# Fitting a nanobody to an archaeal DUF2769 protein

How does a binder grip a surface that offers few large side chains to hold? The target, an archaeal DUF2769 domain-containing protein, presents a loop rich in glycine and cysteine beside helices with nonpolar patches. Glycine leaves the backbone exposed, so the binder must supply much of the shape.

Target sequence: MRTRILGSMSILKIKMKKEDKKFAEEMCVCRNCPSFKECKEKIAYCVIGKSKCIKERNGCICGGCPVHAKLNLSSGYYCFSGKEA

Starting nanobody: QVQLQESGGGLVQPGGSLRLSCTASESLSSIIYIGWYRQISGKERELVARIFIIHNYLDYSDSVKGRFTITRDNTKNTVYLQMNSLKRGDTAVYYCNALIYSRGRLRDIWGQGTQVTVSS

The predicted pose of the binder on its target:
Amino acid sequence: MRTRILGSMSILKIKMKKEDKKFAEEMCVCRNCPSFKECKEKIAYCVIGKSKCIKERNGCICGGCPVHAKLNLSSGYYCFSGKEA
Amino acid sequence: QVQLQESGGGLVQPGGSLRLSCTASESLSSIIYIGWYRQISGKERELVARIFIIHNYLDYSDSVKGRFTITRDNTKNTVYLQMNSLKRGDTAVYYCNALIYSRGRLRDIWGQGTQVTVSS
Repeated sequence: MRTRILGSMSILKIKMKKEDKKFAEEMCVCRNCPSFKECKEKIAYCVIGKSKCIKERNGCICGGCPVHAKLNLSSGYYCFSGKEA
Repeated sequence: QVQLQESGGGLVQPGGSLRLSCTASESLSSIIYIGWYRQISGKERELVARIFIIHNYLDYSDSVKGRFTITRDNTKNTVYLQMNSLKRGDTAVYYCNALIYSRGRLRDIWGQGTQVTVSS
């Protein structure tokens, strides 16, 4: 288990590739979203999880985001509800 | 309501080129992404190319990378699809598509389609 877990943890770190994290940081549209407010948090919420301070659903443009497309996501409101299940 | 008008389809020989145009009835700045899908006879619509406007990110299907180029002219509210090195398998109806955020929700808008036929 230890070797498999260490190998899998290394693979999981590599699978959350630097290029995907960099792409999300550069191409995220969360700051343009009607529900967005400044929470002193990193984005994209679809990657990092739900916001600590966004508590209302005031409209969502996640379906038109390049990150959403690249990661083949199907939901929205990640800032409110958290990562896709 | 945003409307899309395509033009530029037609008949071309294998290895030839065509340029499709799609003009939006409103500024491209109100559009989230705009681009092209195609429907090959007997198949579902598939993505060809699109521009995500906010970051100017170009998204191409693997089947057209290196042969097709999508560009835009914001002053004319128009996007172009330059199609080079056309193959018989590119024969399809090409539809302009845009995603807009309007009245609190995302909405897909479609053009009427233009036929591209690659045949000797």

Every structure, gain, loss and tie described here is a computational estimate, not a measurement. Residues are numbered sequentially along each chain, without an antibody numbering scheme. Substitutions are always in the binder, and each round modifies the running best, initially the starting nanobody.

## Round 1: I32V/Y33F

Would ordering I32V/Y33F give me a better binder?

Prediction: No, a far worse one. In CDR1, Ile32 rests against target Ile61 and Gly64, and Tyr33 against Gly64. The variant sheds just a methylene and a hydroxyl, yet has no reliable placement. The fit here may be exacting, though either substitution could be responsible.

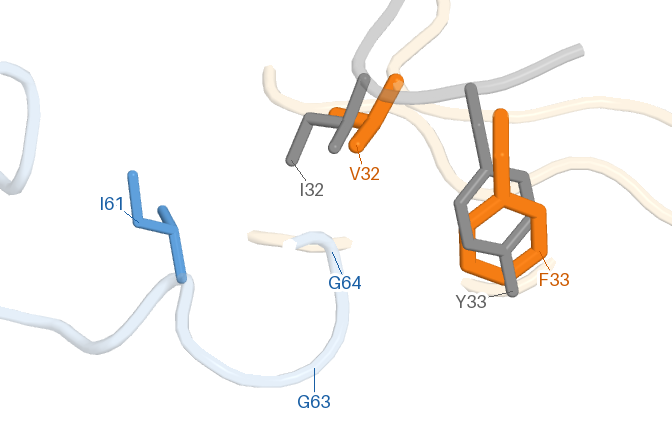
I32V/Y33F near target Ile61 and Gly64, with old side chains gray, new ones orange and target residues blue. These views use one predicted model apiece and draw its polar contacts as dashes; some don't hold up in repeat predictions, and the text doesn't count them.

## Round 2: F52T/L106M

Is F52T/L106M likely to hurt the interaction?

Prediction: Yes, badly. Phe52 in CDR2 covers target Gly64, Cys65 and Pro66, while Leu106 in CDR3 meets target Ile61 and Gly63. No convincing complex emerges. Methionine stays nonpolar, but threonine plausibly offers too little surface to replace a ring.

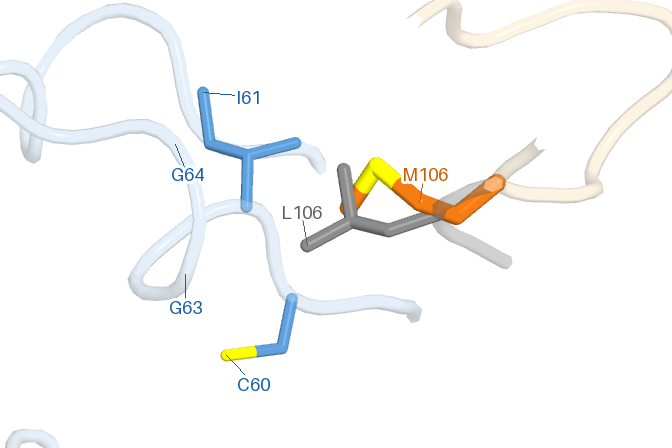
L106M near target Ile61 and Gly63, overlaid on the earlier pose.

## Round 3: Y57W/L106W

What does Y57W/L106W do to the interaction?

Prediction: It loosens it greatly. Tyr57 in CDR2 lies against target Phe23, Met27 and Pro66, a nonpolar patch suited to a ring. With tryptophan both there and at 106, the binding position becomes uncertain, perhaps through crowding.

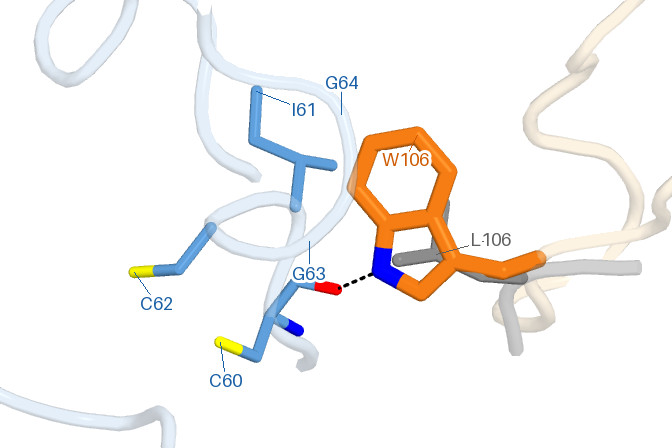
L106W near target Ile61 and Gly63.

## Round 4: F52S/Y57F

Is F52S/Y57F beneficial, detrimental or neutral?

Prediction: Strongly detrimental. The binder's two rings share target Pro66, and the variant finds no dependable fit. Serine removes one ring while phenylalanine preserves the other, making F52S the likelier cause on chemical grounds.

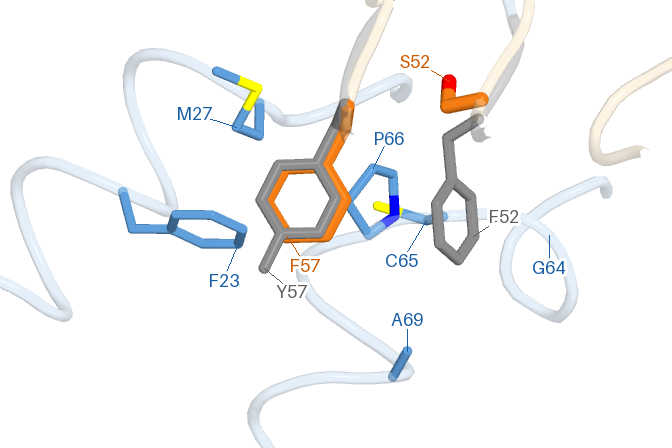
F52S/Y57F near target Met27 and Pro66, overlaid on the earlier pose.

## Round 5: I32L/L106F

True or false: I32L/L106F would outperform the running best.

Prediction: False, the two would roughly tie. Leu32 still touches target Ile61 and Gly64, and Phe106 target Ile61 and Gly63, so these nonpolar replacements appear to fit. The binder's Tyr101 leaves target Pro34 and gains contact with Cys60, including a backbone hydrogen bond. The running best is unchanged.

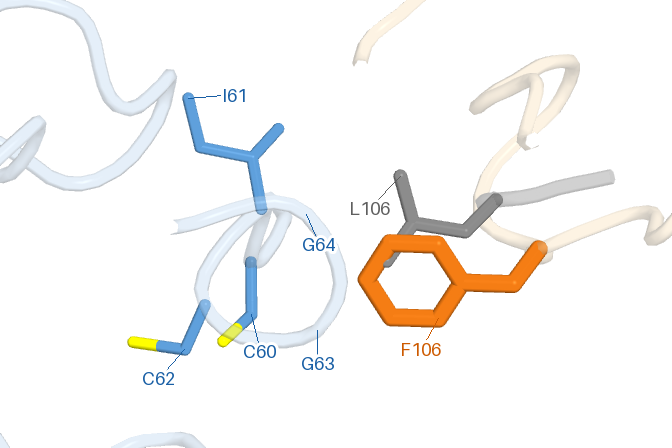
L106F near target Ile61 and Gly63.

## Round 6: Y33S/Y57K

Does Y33S/Y57K outperform the running best at binding?

Prediction: No, it falls far short. The binder loses rings over target Gly64 and the Phe23/Met27/Pro66 patch, and cannot be placed with confidence. Serine may be too small, and lysine's charge may suit that patch poorly.

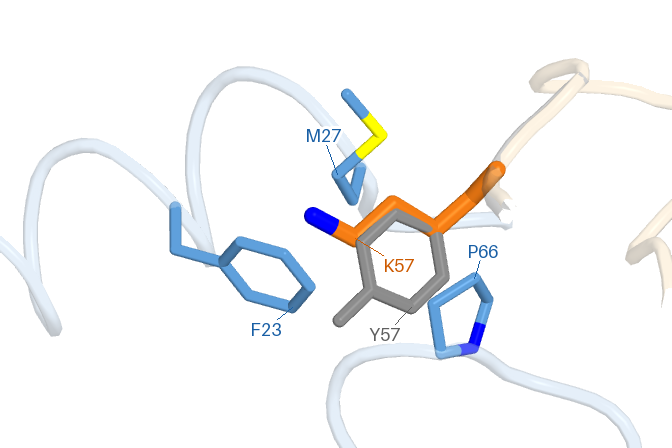
Y57K near target Phe23, Met27 and Pro66, overlaid on the earlier pose.

## Round 7: H55K/L106M

Would ordering H55K/L106M give me a better binder?

Prediction: No, an equivalent one, and the running best stays. His55 in CDR2 hydrogen-bonds to the backbone of target Met27 and Cys28. Lysine loses those bonds but still leans on Met27, suggesting they are dispensable. Met106 keeps leucine's contacts, which points toward F52T as the trouble in round 2.

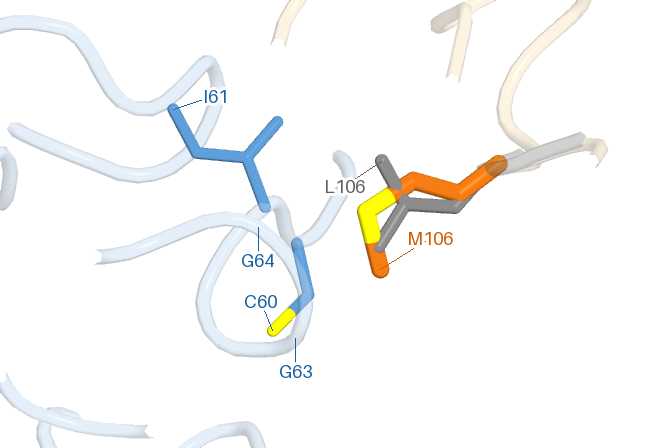
L106M near target Ile61 and Gly63.

## Round 8: H55I/L106V

Could you tell me whether H55I/L106V is likely to hurt the interaction?

Prediction: Yes, severely. The modelled complex is too uncertain to show new contacts. Both replacements branch close to the backbone, so isoleucine may sit awkwardly beside target Met27, or valine may fall short of target Ile61 and Gly63.

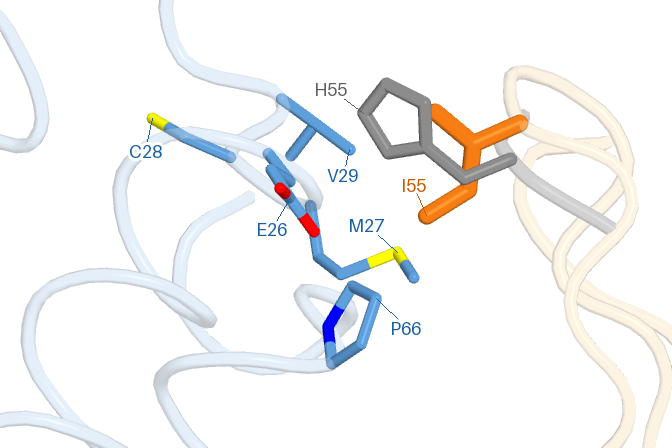
H55I near target Met27 and Cys28.

## Round 9: F52L/L99P

What does F52L/L99P do to the interaction?

Prediction: It loosens it sharply, leaving no trustworthy pose. Leucine lacks the flat face that Phe52 presents to target Gly64, Cys65 and Pro66. Leu99 only grazes target Gly63 and Gly64, but proline there could distort CDR3.

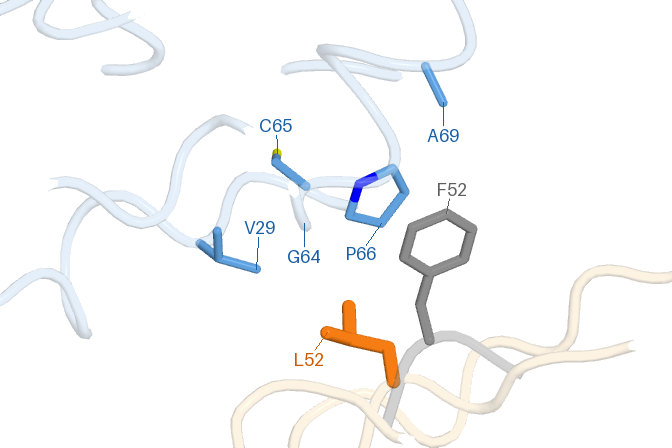
F52L near target Gly64, Cys65 and Pro66.

## Round 10: R50I/F52N

Which label fits R50I/F52N: beneficial, detrimental or neutral?

Prediction: Highly detrimental, with no clear binding position. Arg50 in CDR2 merely brushes target Ala69. Trading Phe52's broad contact for a small polar amide seems the greater loss, although the effects cannot be separated.

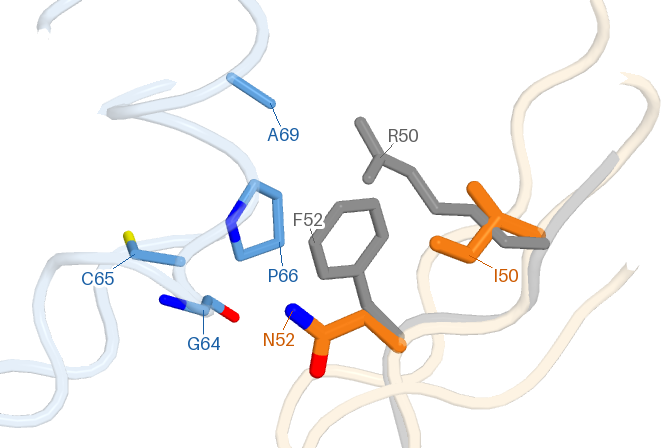
R50I/F52N near target Pro66 and Ala69, overlaid on the earlier pose.

## Round 11: Y57E/L106G

True or false: Y57E/L106G would outperform the running best.

Prediction: False, it would do far worse. Glutamate brings charge to the target's nonpolar Phe23/Met27/Pro66 patch, and glycine removes the side chain that met target Ile61 and Gly63. Either could explain why the binder has no settled placement.

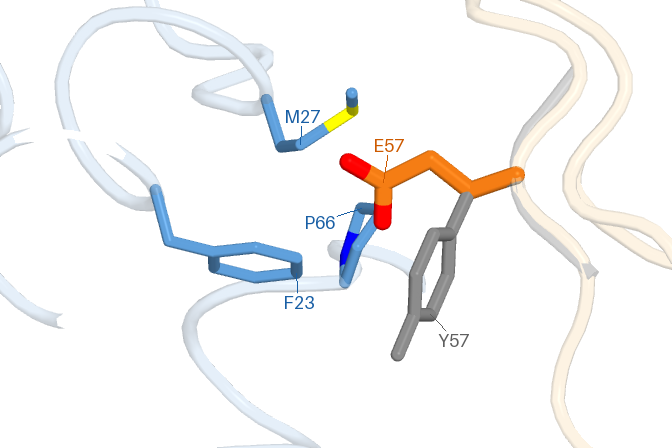
Y57E near target Phe23, Met27 and Pro66, overlaid on the earlier pose.

## Round 12: I54V/Y101I

Does I54V/Y101I outperform the running best?

Prediction: No, it underperforms by a wide margin. Ile54 in CDR2 touches target Val29 and Asn32, while Tyr101 in CDR3 spans target Pro34 and Ile61. Both replacements are smaller, and no reliable complex results, suggesting that nonpolar character alone is insufficient.

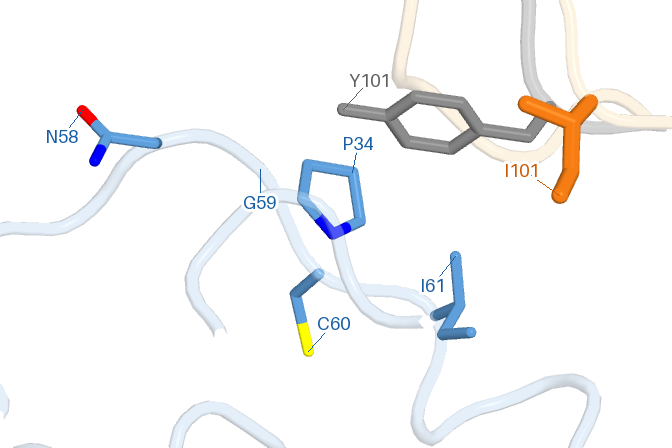
Y101I near target Pro34 and Ile61.

## Round 13: H55K/R105G

Would ordering H55K/R105G give me a better binder?

Prediction: Yes, a better one. Lys55 again keeps contact with target Met27 without histidine's backbone bonds. CDR3 position 105 has no steady target contact before or after, so the contacts do not explain the gain. Glycine might ease the loop's shape, but neither substitution is tested alone. Both carry forward into the new running best.

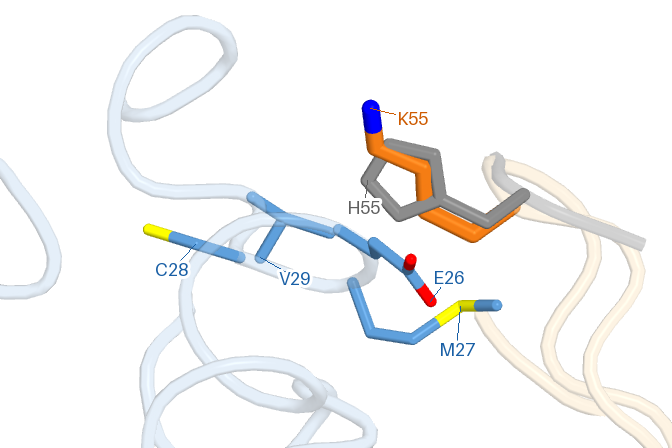
H55K near target Met27 and Cys28.

## Round 14: Y33G/F52M

Is Y33G/F52M likely to hurt the interaction?

Prediction: Yes, greatly. Both binder rings that cover target Gly64 disappear, and the pose becomes doubtful. A flexible methionine and a bare glycine probably cannot reproduce their flat surfaces.

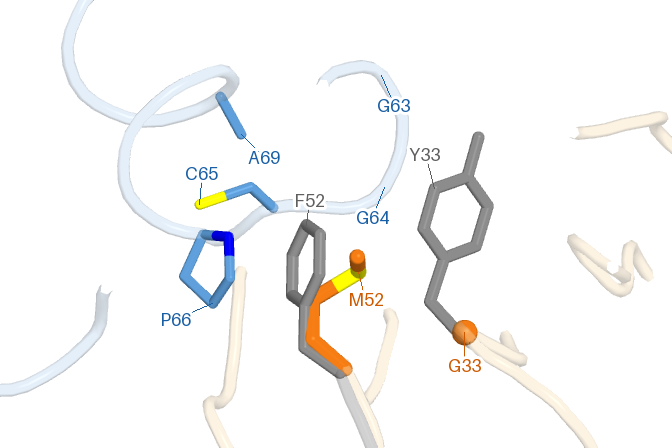
Y33G/F52M near target Gly64 and Pro66, overlaid on the earlier pose.

## Round 15: Y33N/F52H

What does Y33N/F52H do to the interaction?

Prediction: It loosens it considerably, and no credible fit emerges. Histidine keeps a ring where Phe52 meets target Gly64, Cys65 and Pro66, but a smaller, more polar one. Asparagine also removes Tyr33's ring, so histidine cannot be judged separately.

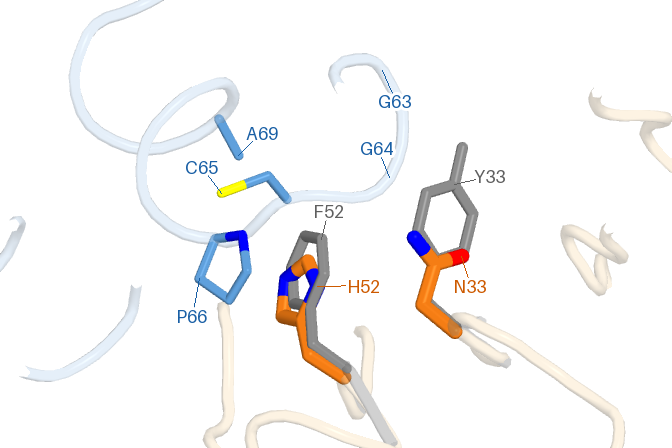
Y33N/F52H near target Gly64 and Pro66, overlaid on the earlier pose.

## Round 16: Y57R/Y101L

Is Y57R/Y101L beneficial, detrimental or neutral?

Prediction: Very detrimental. Arginine puts charge beside target Phe23, Met27 and Pro66, while leucine has less reach than tyrosine toward target Pro34 and Ile61. The placement is unreliable, and either lost ring could account for it.

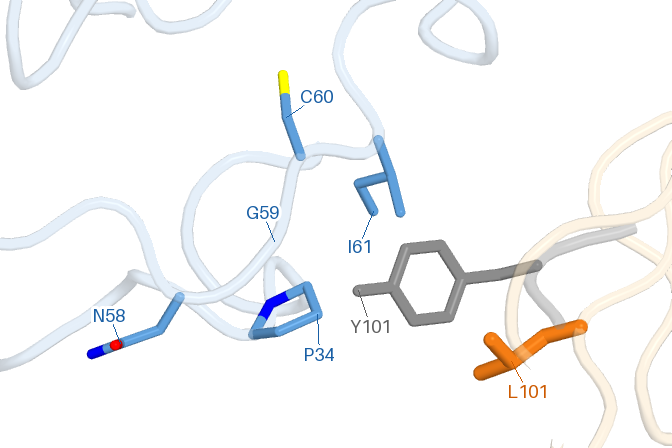
Y101L near target Pro34 and Ile61, overlaid on the earlier pose.

## Round 17: I54N/D59W

True or false: I54N/D59W would outperform the running best.

Prediction: False, it would trail far behind. The binder adopts a different pose, and Asn54 loses isoleucine's contacts with target Val29 and Asn32. In CDR2, Asp59 had no steady partner, whereas Trp59 meets target Pro34, Gly59 and Ile61 and hydrogen-bonds to the Cys60 backbone. These new contacts apparently cannot make up for the old arrangement.

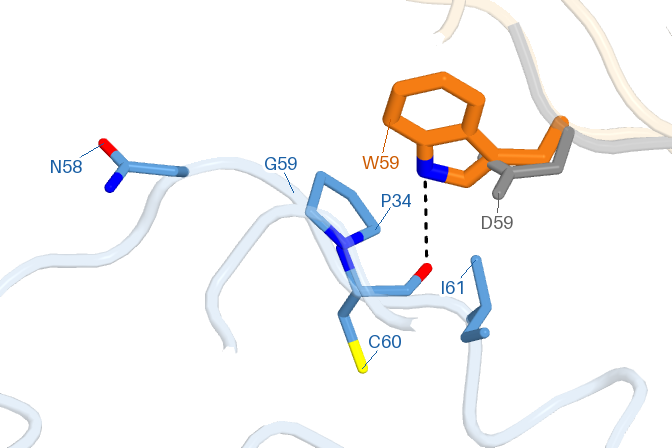
D59W near target Pro34, Cys60 and Ile61, with the earlier binder overlaid on the variant's pose.

## Round 18: R50N/I54M

Does R50N/I54M outperform the running best?

Prediction: No, it does much worse, with no dependable pose. Methionine may lack the compact shape Ile54 offers target Val29 and Asn32. Arg50 hardly reaches target Ala69, but might support the binder's own structure.

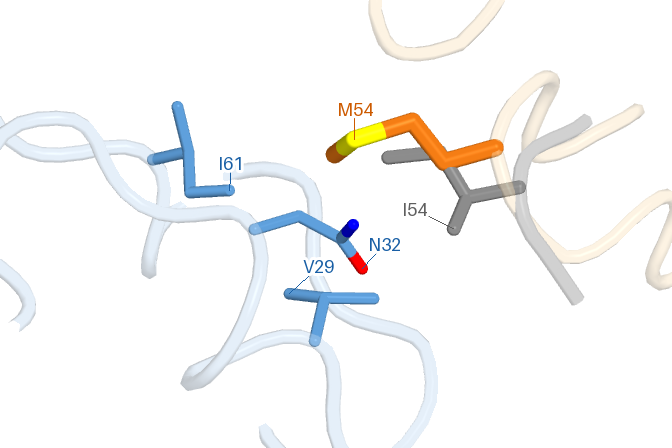
I54M near target Val29 and Asn32.

## Round 19: I32L/D108H

Would ordering I32L/D108H give me a better binder?

Prediction: Yes, a better one. Leu32 preserves isoleucine's contacts with target Ile61 and Gly64, while CDR3 position 108 has no steady target contact either way. The binder's Tyr101 gains target Cys60, and Leu106 loses target Ile61. A small CDR3 adjustment may help, but the contacts give no clear explanation and neither substitution is isolated. Both are kept.

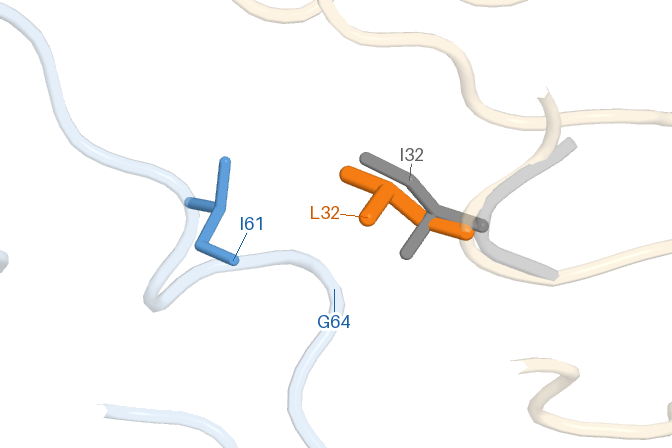
I32L near target Ile61 and Gly64.

## What this target wants

The overall best design carries I32L/H55K/R105G/D108H. It is predicted to bind far better than the start, with moderate confidence in its interface.

Final nanobody: QVQLQESGGGLVQPGGSLRLSCTASESLSSILYIGWYRQISGKERELVARIFIIKNYLDYSDSVKGRFTITRDNTKNTVYLQMNSLKRGDTAVYYCNALIYSRGGLRHIWGQGTQVTVSS

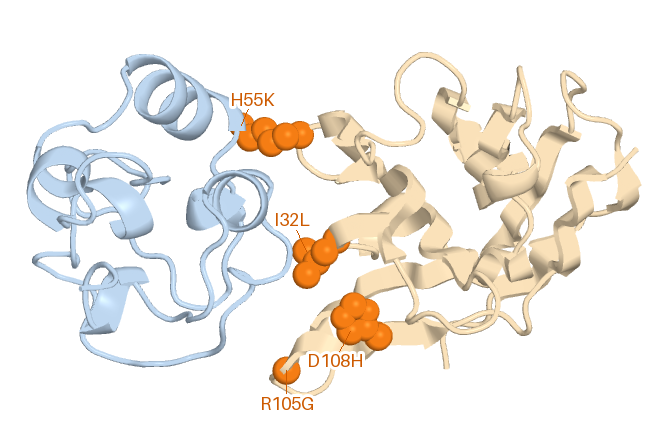
The final complex, with the target pale blue, the binder pale orange and side chains that differ from the start as orange spheres.

The predictions favor keeping the binder's aromatic rings: Tyr33 over target Gly64; Phe52 over target Gly64, Cys65, Pro66 and Ala69; Tyr57 against target Phe23, Met27 and Pro66; and Tyr101 along target Pro34, Gly59, Cys60 and Ile61. They also favor Ile54 beside target Val29 and Asn32. Every variant that alters one of these binder positions fares far worse, though always with a second substitution present.

Elsewhere the models allow some choice. Binder position 32 accepts leucine or isoleucine against target Ile61 and Gly64, and 55 accepts lysine or histidine beside target Met27. Position 106, by target Gly63, tolerates leucine, methionine or phenylalanine. Both predicted gains include a CDR3 substitution without steady target contact, making such positions worth exploring.

The predictions argue against shrinking the nonpolar contacts, placing charge at binder position 57, or trading the established pose for new contacts.